Substitutions in an antibody Fv modelled against an ArsR-type helix-turn-helix protein

A methionine, set between an aspartate and a serine in a loop joining two helices, was the landmark of the site on this target, an HTH arsR-type domain-containing protein.

Target sequence: MLNHADAIDRIFRALADPTRRGLIERLSAGPAAVGALAEPLDMSLAAVVQHVQVLQEAGLIRTEKVGRVRTCQLAPDAFEPIREWIDARRTPWESRLDALGEVLAERSEPDQE

Starting Fv: VH: QVQLVQSGAEVKKPGASVKVSCKASGYDIADYGINWMRQAPGQGLEWMGWILEDWDVTKYADKFQGRVTFTLDTSISTAYMELSRLRSDDTAVYYCARGDLEDDPLDYWGQGTLVTVSS VL: DVVMTQSPLSLPVTLGQPASISCRSSQSLLLDLGNSLLHWYLQKPGQSPQLLIYKASNRFSGVPDRFSGSGSGTDFTLKISRVEAEDVGVYYCMQGLHAPLTFGQGTKLEIK

Computed backbone of the complex, before any changes:
């Protein structure tokens, strides 16, 4: 079972870089060969490889080699951990306006000081 | 031990092509990038591009785009650089060098291949 | 293209004395958590370049400890604490972050 806290940390670290965000945006439009991702980048082999590896280690992309071509694509549900974390940051009064949070809370939170 | 051994010197006429080989030993050539540089007589170093087989990534410096081709034959651990439409100002020593995938310091270099282009 | 500027271009040194070579990059060479992709090479007469220092300050395997590198971002220095006869050659800095990879003009170190 994956640790949510570790996954969130890895995802935020991976997305803190504008190049990696750009790669994610490109892959949102569909899979691409590593060569195609690297072609518009003005960076060294080491920089390209590091960016892809960081994204892969964070679970945001996966790669597959078919013949000599390595293809990247977004991992299924790659952003779910951070989406869940963001959604959990709703204030208590927002929960009252959104009855879903209050309905799911079996025990009323009047004891929550 | 890591070693890169290049093919021997070449003399070419303008308009011809040259293909320089770079044979790697002591490591798996597919795990590292191969960079190509050149050095005109009495001058500094100029990067021509890189190739990484495992990622199927090739990058050529703009100056050489359209004239240079890098290939890799992993079965014999050999990289190749082919430069076409040679001019007299392509006279240089050509080097291959291994690039570390994490930091890309060109840590091991071939011995160099002199290519002389003269009419 | 990132311009790498070395100073001096010619460096005559007395045996046993220190030497210092400056390298300046037209753009930052920082990658991630403060690593600068700046590397130093020595090309001895008639030989191919050999790696001395990588990522600004890390000595490559087999490089004597009289060689040291420092600097970050755009300004870098290679120091030799005691020049020996075998240190003669041309020293190059190279930036490893931006394509195309670019080298400094070279600093020719000679024993005077």
């Amino acid at each position: 079972m994956l640790n949510h806290a570790d996954a969130i940390d890895r995802i935020f670290r991976a997305l803190a870089d504008p190049t990696r965000r750009g790669l994610i945006e490109r892959l949102s439009a569909g899979p691409a060969a590593v060569g195609a991702l690297a072609e518009p980048l003005d960076m060294s082999l080491a920089a390209v490889v590091q960016h892809v590896q960081v994204l892969q280690e964070a679970g945001l992309i996966r790669t597959e080699k078919v013949g000599r071509v390595r293809t990247c694509q977004l991992a299924p549900d790659a952003f779910e951990p951070i989406r869940e974390w963001i959604d959990a940051r709703r204030t208590p009064w927002e929960s009252r306006l959104d009855a879903l949070g209050e309905v799911l809370a079996e025990r009323s939170e009047p004891d929550q000081e | 031990q890591v070693q890169l051994v290049q093919s021997g010197a070449e003399v070419k006429k303008p308009g011809a092509s040259v293909k320089v080989s770079c044979k790697a030993s002591g490591y798996d050539i597919a795990d590292y990038g191969i960079n190509w540089m050149r050095q005109a007589p009495g001058q500094g170093l100029e990067w021509m591009g890189w190739i990484l087989e495992d990622w199927d990534v090739t990058k050529y410096a703009d100056k050489f785009q359209g004239r240079v081709t890098f290939t890799l034959d992993t079965s014999i651990s050999t990289a190749y650089m082919e430069l076409s439409r040679l001019r007299s100002d392509d006279t240089a020593v050509y080097y291959c060098a291994r690039g570390d995938l994490e930091d890309d310091p060109l840590d091991y270099w071939g011995q160099g291949t002199l290519v002389t282009v003269s009419s | 293209d990132v311009v790498m500027t070395q100073s001096p271009l010619s460096l005559p040194v007395t045996l046993g004395q220190p030497a210092s070579i400056s390298c300046r990059s037209s753009q930052s060479l920082l990658l991630d958590l403060g690593n600068s992709l700046l590397h130093w090479y020595l090309q001895k007469p008639g030989q191919s370049p050999q790696l001395l220092i990588y990522k600004a300050s890390n000595r490559f395997s087999g490089v004597p400890d009289r060689f040291s590198g420092s600097g970050s971002g755009t300004d870098f220095t290679l120091k030799i604490s005691r020049v020996e006869a075998e240190d003669v050659g041309v020293y190059y800095c190279m930036q490893g972050l931006h394509a195309p990879l670019t080298f400094g003009q070279g600093t020719k170190l000679e024993i005077k």

All complexes were computed models, and all binding outcomes were predictions rather than measurements. Binder residues are labelled heavy or light and numbered sequentially along each chain. Each trial modified the incumbent, the best design up to that point. The starting Fv had no reliable pose on the target.

Trial 1. Put simply, heavy p.Glu102Tyr + light p.Asp32Gln made the binder stick less tightly in the prediction. CDR-H3 and CDR-L1 each lost a negative charge, but neither design could be placed well enough to show why that might matter.

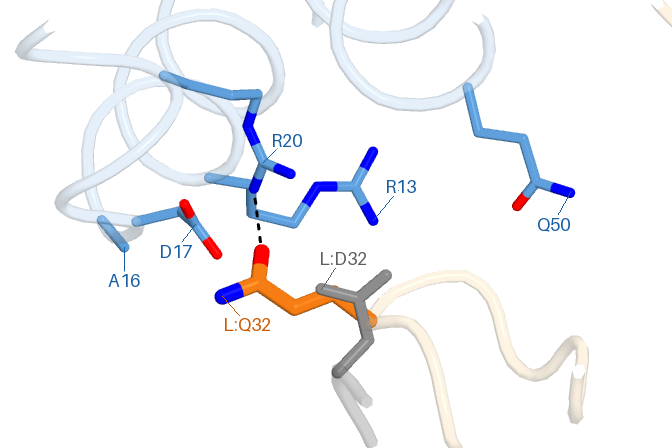
Light p.Asp32Gln with target Asp17, Arg20 and Gln50, showing the old side chain in gray, the new in orange and target residues in blue. Dashes in these pictures mark polar contacts in a single prediction; only those that persist from model to model count as bonds in the text.

Trial 2. The binder bearing heavy p.Leu101Ala + heavy p.Glu102Ala was predicted to engage the target less tightly than the incumbent. Neighbouring hydrophobic and acidic side chains in CDR-H3 were cut back to methyl groups, again without an interpretable pose.

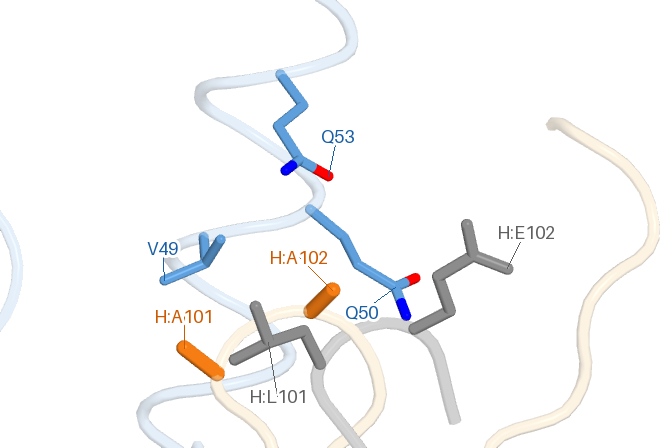
Heavy p.Leu101Ala + heavy p.Glu102Ala with target Val49, Gln50 and Gln53.

Trial 3. Evaluation of heavy p.Glu53Trp + heavy p.Trp55Met + light p.Leu31Gln + light p.Ala99Lys gave weaker predicted binding. These substitutions moved aromatic bulk within CDR-H2, made CDR-L1 more polar and added positive charge to CDR-L3. No dependable contacts explained the result, and the starting Fv remained the incumbent.

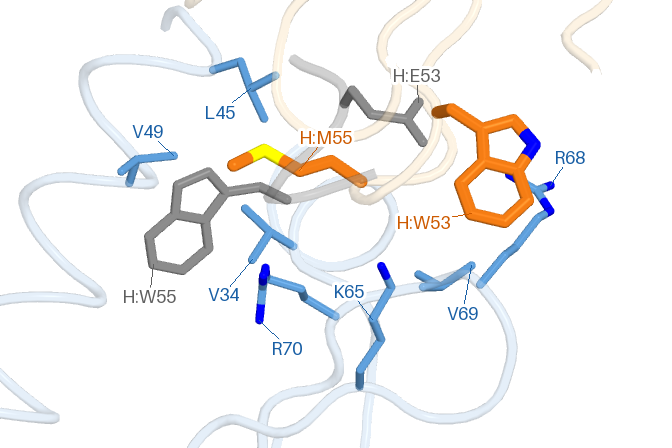
Heavy p.Glu53Trp + heavy p.Trp55Met with target Val34, Arg68 and Val69.

Trial 4. In silico, heavy p.Trp55Glu + light p.Asn58Asp raised the expected affinity, and both were carried forward. A defined pose emerged. Heavy Glu55 in CDR-H2 lay against target Ala33, Gly35 and Val69 and hydrogen-bonded to the backbone of Gly35 and Ala36. Those two sit at the start of a helix, where free amide groups probably suited a carboxylate better than an indole. Light Asp58 in CDR-L2 made no persistent contact, although the substitutions were never tested separately.

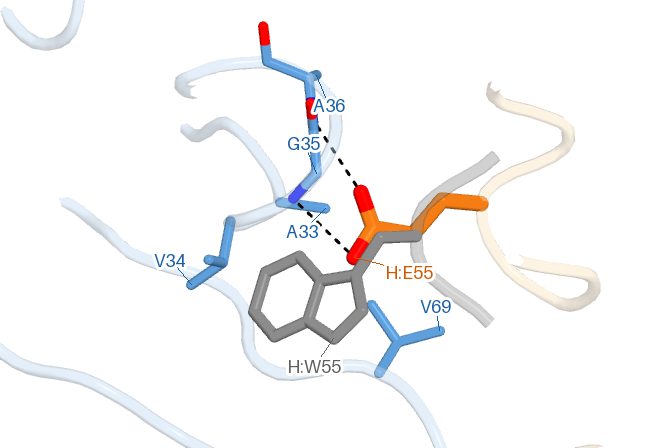
Heavy p.Trp55Glu with target Ala33, Gly35, Ala36 and Val69, the old binder superposed on the new pose.

Trial 5. Heavy p.Glu55Phe + heavy p.Glu102Gly loosened the predicted grip, and the pose became uncertain. Phenylalanine could not accept the backbone hydrogen bonds made by heavy Glu55, and glycine could not replace the salt bridge from heavy Glu102 to target Arg70. Either loss could have been responsible.

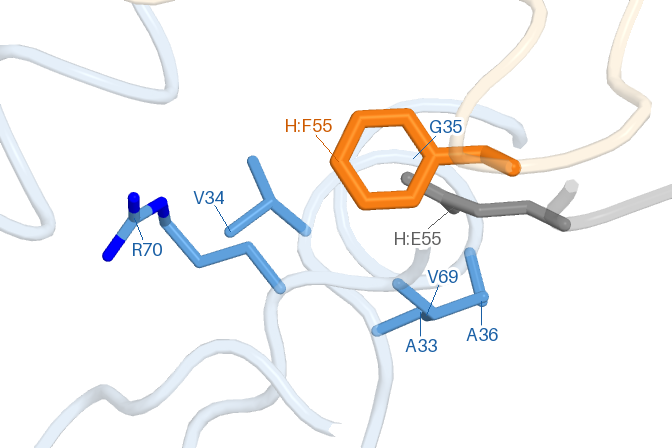
Heavy p.Glu55Phe with target Ala33, Gly35 and Ala36.

Trial 6. The binder bearing heavy p.Asp54Glu + heavy p.Glu102Tyr + light p.Leu33Asn + light p.Leu37Thr was modelled as engaging far less tightly, with no trustworthy pose. In the incumbent, heavy Asp54 and Glu102 had paired with target Arg68 and Arg70, respectively. Light Leu33 had rested on target Gln50, Gln53 and Val54, and light Leu37 on target Ala46. With both acids altered and both CDR-L1 leucines made polar, no single cause stood out.

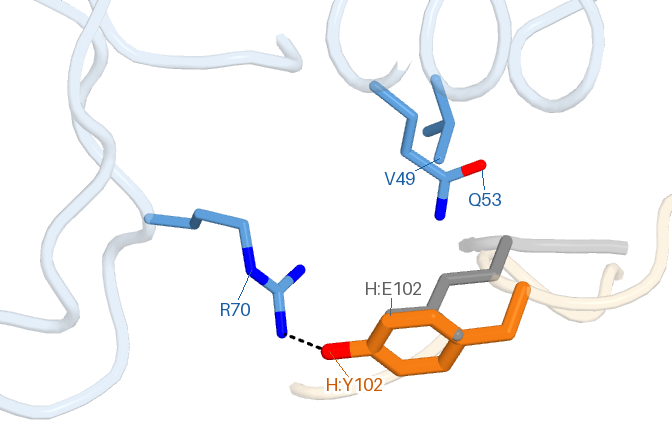
Heavy p.Glu102Tyr with target Val49, Gln53 and Arg70.

Trial 7. When light p.Gly96Asn + light p.Leu97Trp was evaluated, computed binding was much weaker and the pose unresolved. Both original CDR-L3 residues had hydrogen-bonded through their backbones to target Ser44, and the leucine had also contacted target Ala47. Larger side chains may have prevented that close main-chain approach.

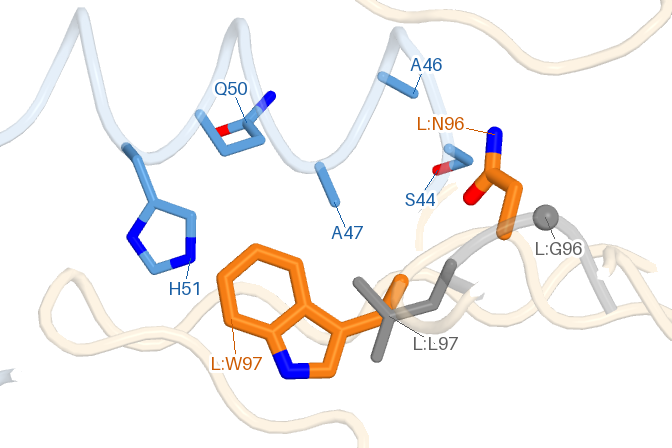
Light p.Gly96Asn + light p.Leu97Trp with target Ser44 and Ala47.

Trial 8. In silico, heavy p.Leu101Thr + light p.Leu33Asp sharply lowered the expected affinity. Heavy Leu101 had met target Leu45, while light Leu33 had lain along the target helix bearing Gln50. Shorter, polar replacements plausibly sacrificed packing, but there was no reliable new pose to confirm it.

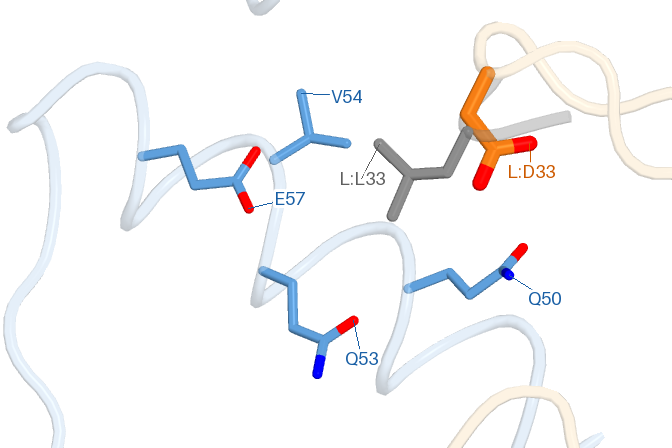
Light p.Leu33Asp with target Gln50, Gln53, Val54 and Glu57.

Trial 9. Put simply, heavy p.Asp31Ser + light p.Leu31Gln weakened predicted binding. Heavy Asp31 in CDR-H1 had only grazed target Arg68, whereas light Leu31 had sat against target Gln50. Losing the leucine's nonpolar surface seemed the likelier cost, though the variant could not be placed with confidence.

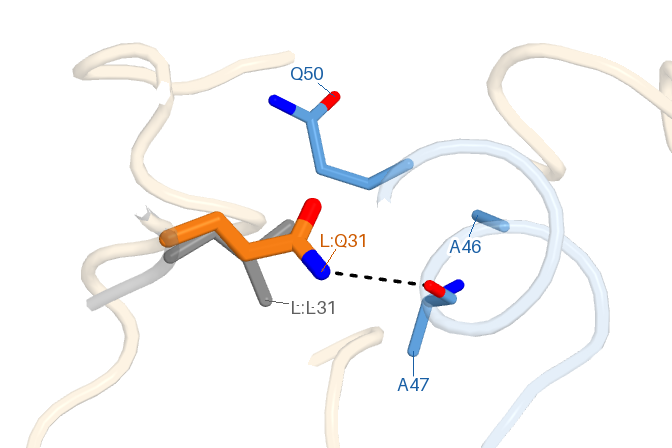
Light p.Leu31Gln with target Ala46, Ala47 and Gln50.

Trial 10. The binder bearing heavy p.Leu52Val + heavy p.Lys59Ala + light p.Leu33Tyr + light p.Asn35Ser was predicted to hold far less tightly than the incumbent. In CDR-H2, heavy Leu52 had contacted target Leu45, and heavy Lys59 had hydrogen-bonded to the backbone of target Glu39 and Leu41, which an alanine side chain cannot do. Light Leu33 gave way to a bulky ring, while light Asn35 had merely brushed target Gln50. No settled pose helped to apportion the loss.

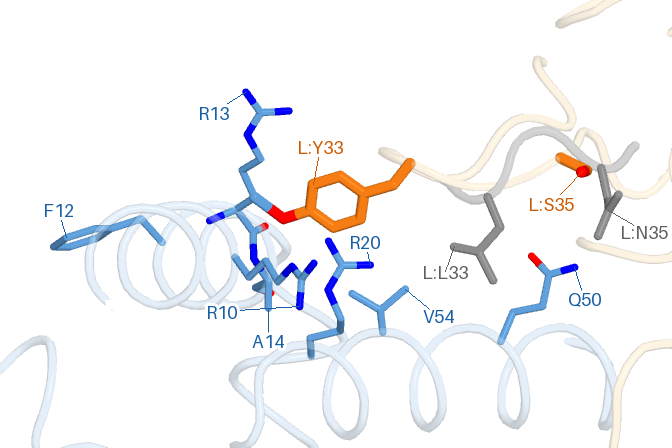
Light p.Leu33Tyr + light p.Asn35Ser with target Arg13, Arg20, Gln50 and Val54.

Trial 11. Evaluation of heavy p.Gly33Ala + heavy p.Asp54Leu gave stronger predicted binding and a new incumbent. Heavy Ala33 in CDR-H1 just reached target Leu45, where glycine had made no lasting contact. Heavy Leu54 still leaned on target Arg68, but lacked the aspartate's salt bridge and its contact with target Val69. Heavy Ala30 and Leu52 also lost their packing against target Arg68 and Leu45, respectively. The contacts did not readily explain the gain.

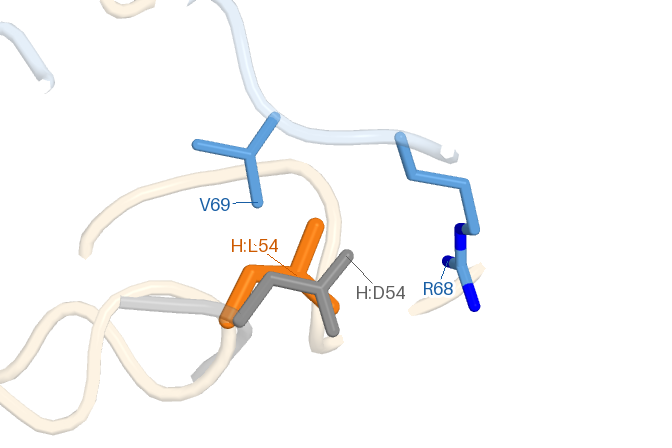
Heavy p.Asp54Leu with target Arg68 and Val69.

Trial 12. In silico, light p.Leu33Glu + light p.Gly34Asp + light p.His98Tyr + light p.Ala99Leu lowered the expected affinity. Neither new CDR-L1 acid engaged the target, so the leucine's helix contacts went unreplaced. In CDR-L3, light Tyr98 only skimmed target Asp42 and Met43, while light Leu99 kept the main-chain bond to target Asp42 and extended its packing to Ser44. Heavy Glu55, Lys59 and Glu102 also lost packing against target Gly35, Glu39 and Val49, respectively, perhaps reflecting a shift across the interface.

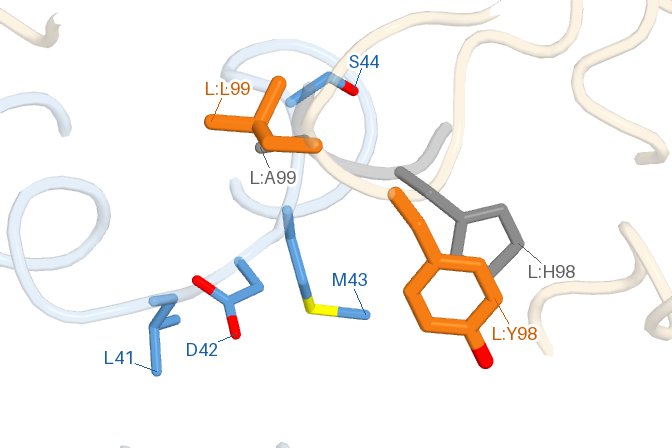
Light p.His98Tyr + light p.Ala99Leu with target Asp42, Met43 and Ser44.

Trial 13. Heavy p.Ile34Met + heavy p.Glu53Leu + light p.Leu33Glu + light p.His98Tyr tightened the predicted grip, and all four were kept. Light Tyr98 settled against target Met43, which histidine had only grazed, and aromatic rings generally pair well with methionine. Light Leu97 also gained target Met43 in place of Ala47, and light Leu31 reached target His51. Light Glu33 again gave up the helix contacts, and neither heavy position touched the target steadily before or after. Both light substitutions had appeared in trial 12, so the differing outcomes presumably reflected their companions.

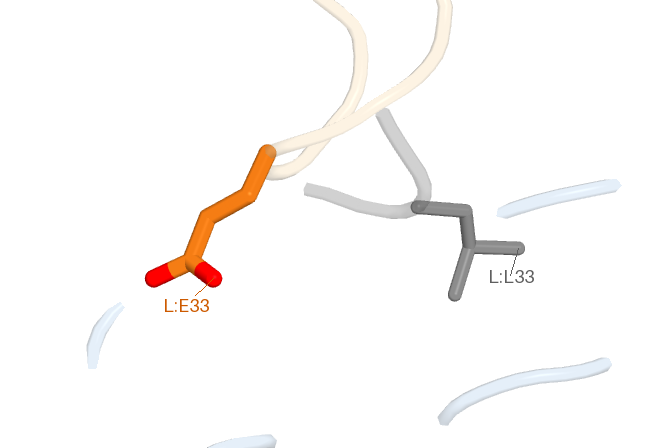
Light p.Leu33Glu, the old binder superposed on the new pose, with no target residue near enough to draw.

Trial 14. The binder bearing heavy p.Lys59Ile + light p.Tyr98Asn was predicted to engage far less tightly than the incumbent. Isoleucine still touched target Glu39 but lost the hydrogen bonds to the Glu39 and Leu41 backbone. Asparagine made only glancing contact around target Met43, and heavy Trp50 came away from target Gly35 and Glu39. Both chains thus seemed to lose purchase on the same stretch of target.

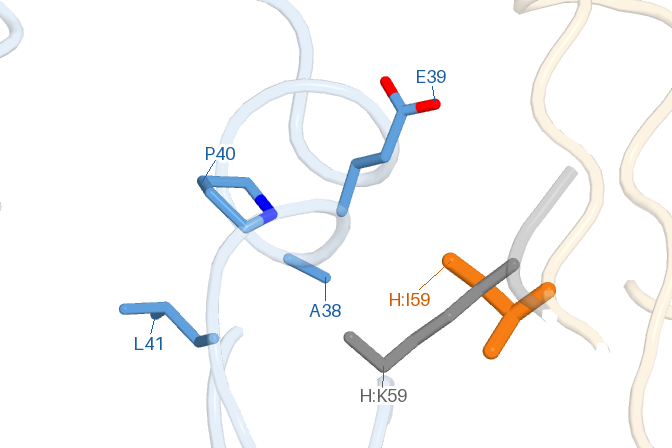
Heavy p.Lys59Ile with target Glu39, Pro40 and Leu41.

Trial 15. When heavy p.Leu101Ile + light p.Ala99Phe was evaluated, computed binding was weaker than the incumbent's. Heavy Ile101 met target Leu45 more fully than leucine had and added a main-chain bond to target Ala46. Light Phe99 kept its backbone bond to target Asp42 but moved its packing to Met43 and Ser44. Heavy Glu102 even regained a salt bridge to target Arg70. These gains may have been outweighed in CDR-H2, where heavy Trp50 left target Gly35 and Glu39, and heavy Glu55 left target Ala33.

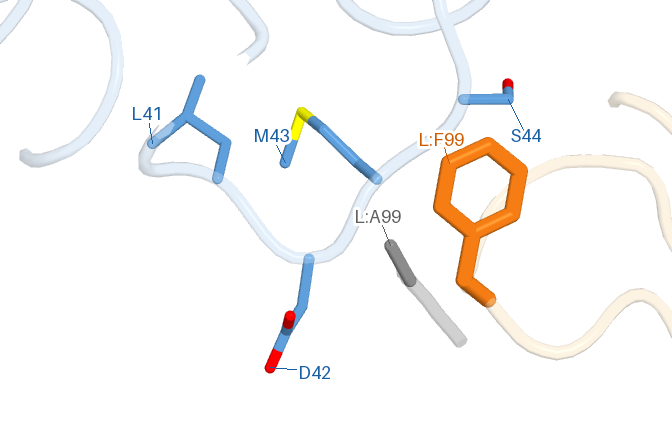
Light p.Ala99Phe with target Asp42, Met43 and Ser44.

The best design came from trial 13 and also carried the substitutions of trials 4 and 11. Its predicted binding was far better than that of the starting Fv, with a moderately confident interface.

Final Fv: VH: QVQLVQSGAEVKKPGASVKVSCKASGYDIADYAMNWMRQAPGQGLEWMGWILLLEDVTKYADKFQGRVTFTLDTSISTAYMELSRLRSDDTAVYYCARGDLEDDPLDYWGQGTLVTVSS VL: DVVMTQSPLSLPVTLGQPASISCRSSQSLLLDEGNSLLHWYLQKPGQSPQLLIYKASDRFSGVPDRFSGSGSGTDFTLKISRVEAEDVGVYYCMQGLYAPLTFGQGTKLEIK

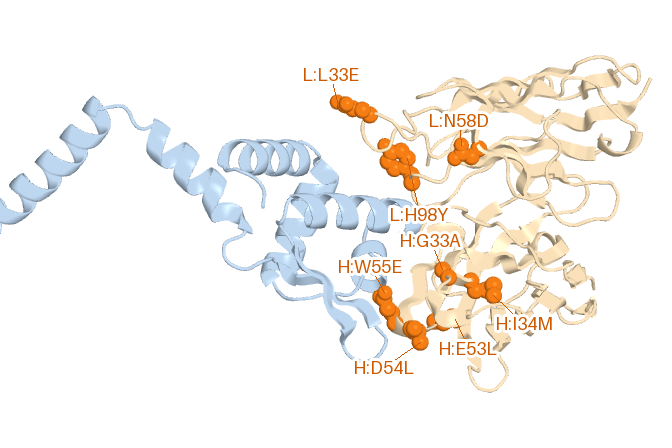
The final complex, with the target pale blue, the binder pale orange and side chains differing from the start as orange spheres.

The predictions favored a binder that recognized the target's exposed backbone, although no substitution was tested alone. That meant a carboxylate at heavy 55 for target Val34 to Ala36, and a long, positive hydrogen-bond donor at heavy 59 for target Glu39 and Leu41. Heavy Trp50, Leu52 and Val57 supplied nonpolar cover around target Gly35, Glu39 and Leu45, while heavy Leu54 sufficed against target Arg68. Light Gly96, Leu97 and Ala99 bonded through their main chain to target Ser44 and Asp42, with aromatic light Tyr98 against target Met43. Light Leu31 covered the following helix, and light Asp32 paired with target Arg20 despite the nearby like charge of Asp17. The predictions disfavored combinations that replaced heavy Glu55, Lys59, Leu101 or Glu102, made light Leu31 polar, or added bulk at light 96, 97 or 99.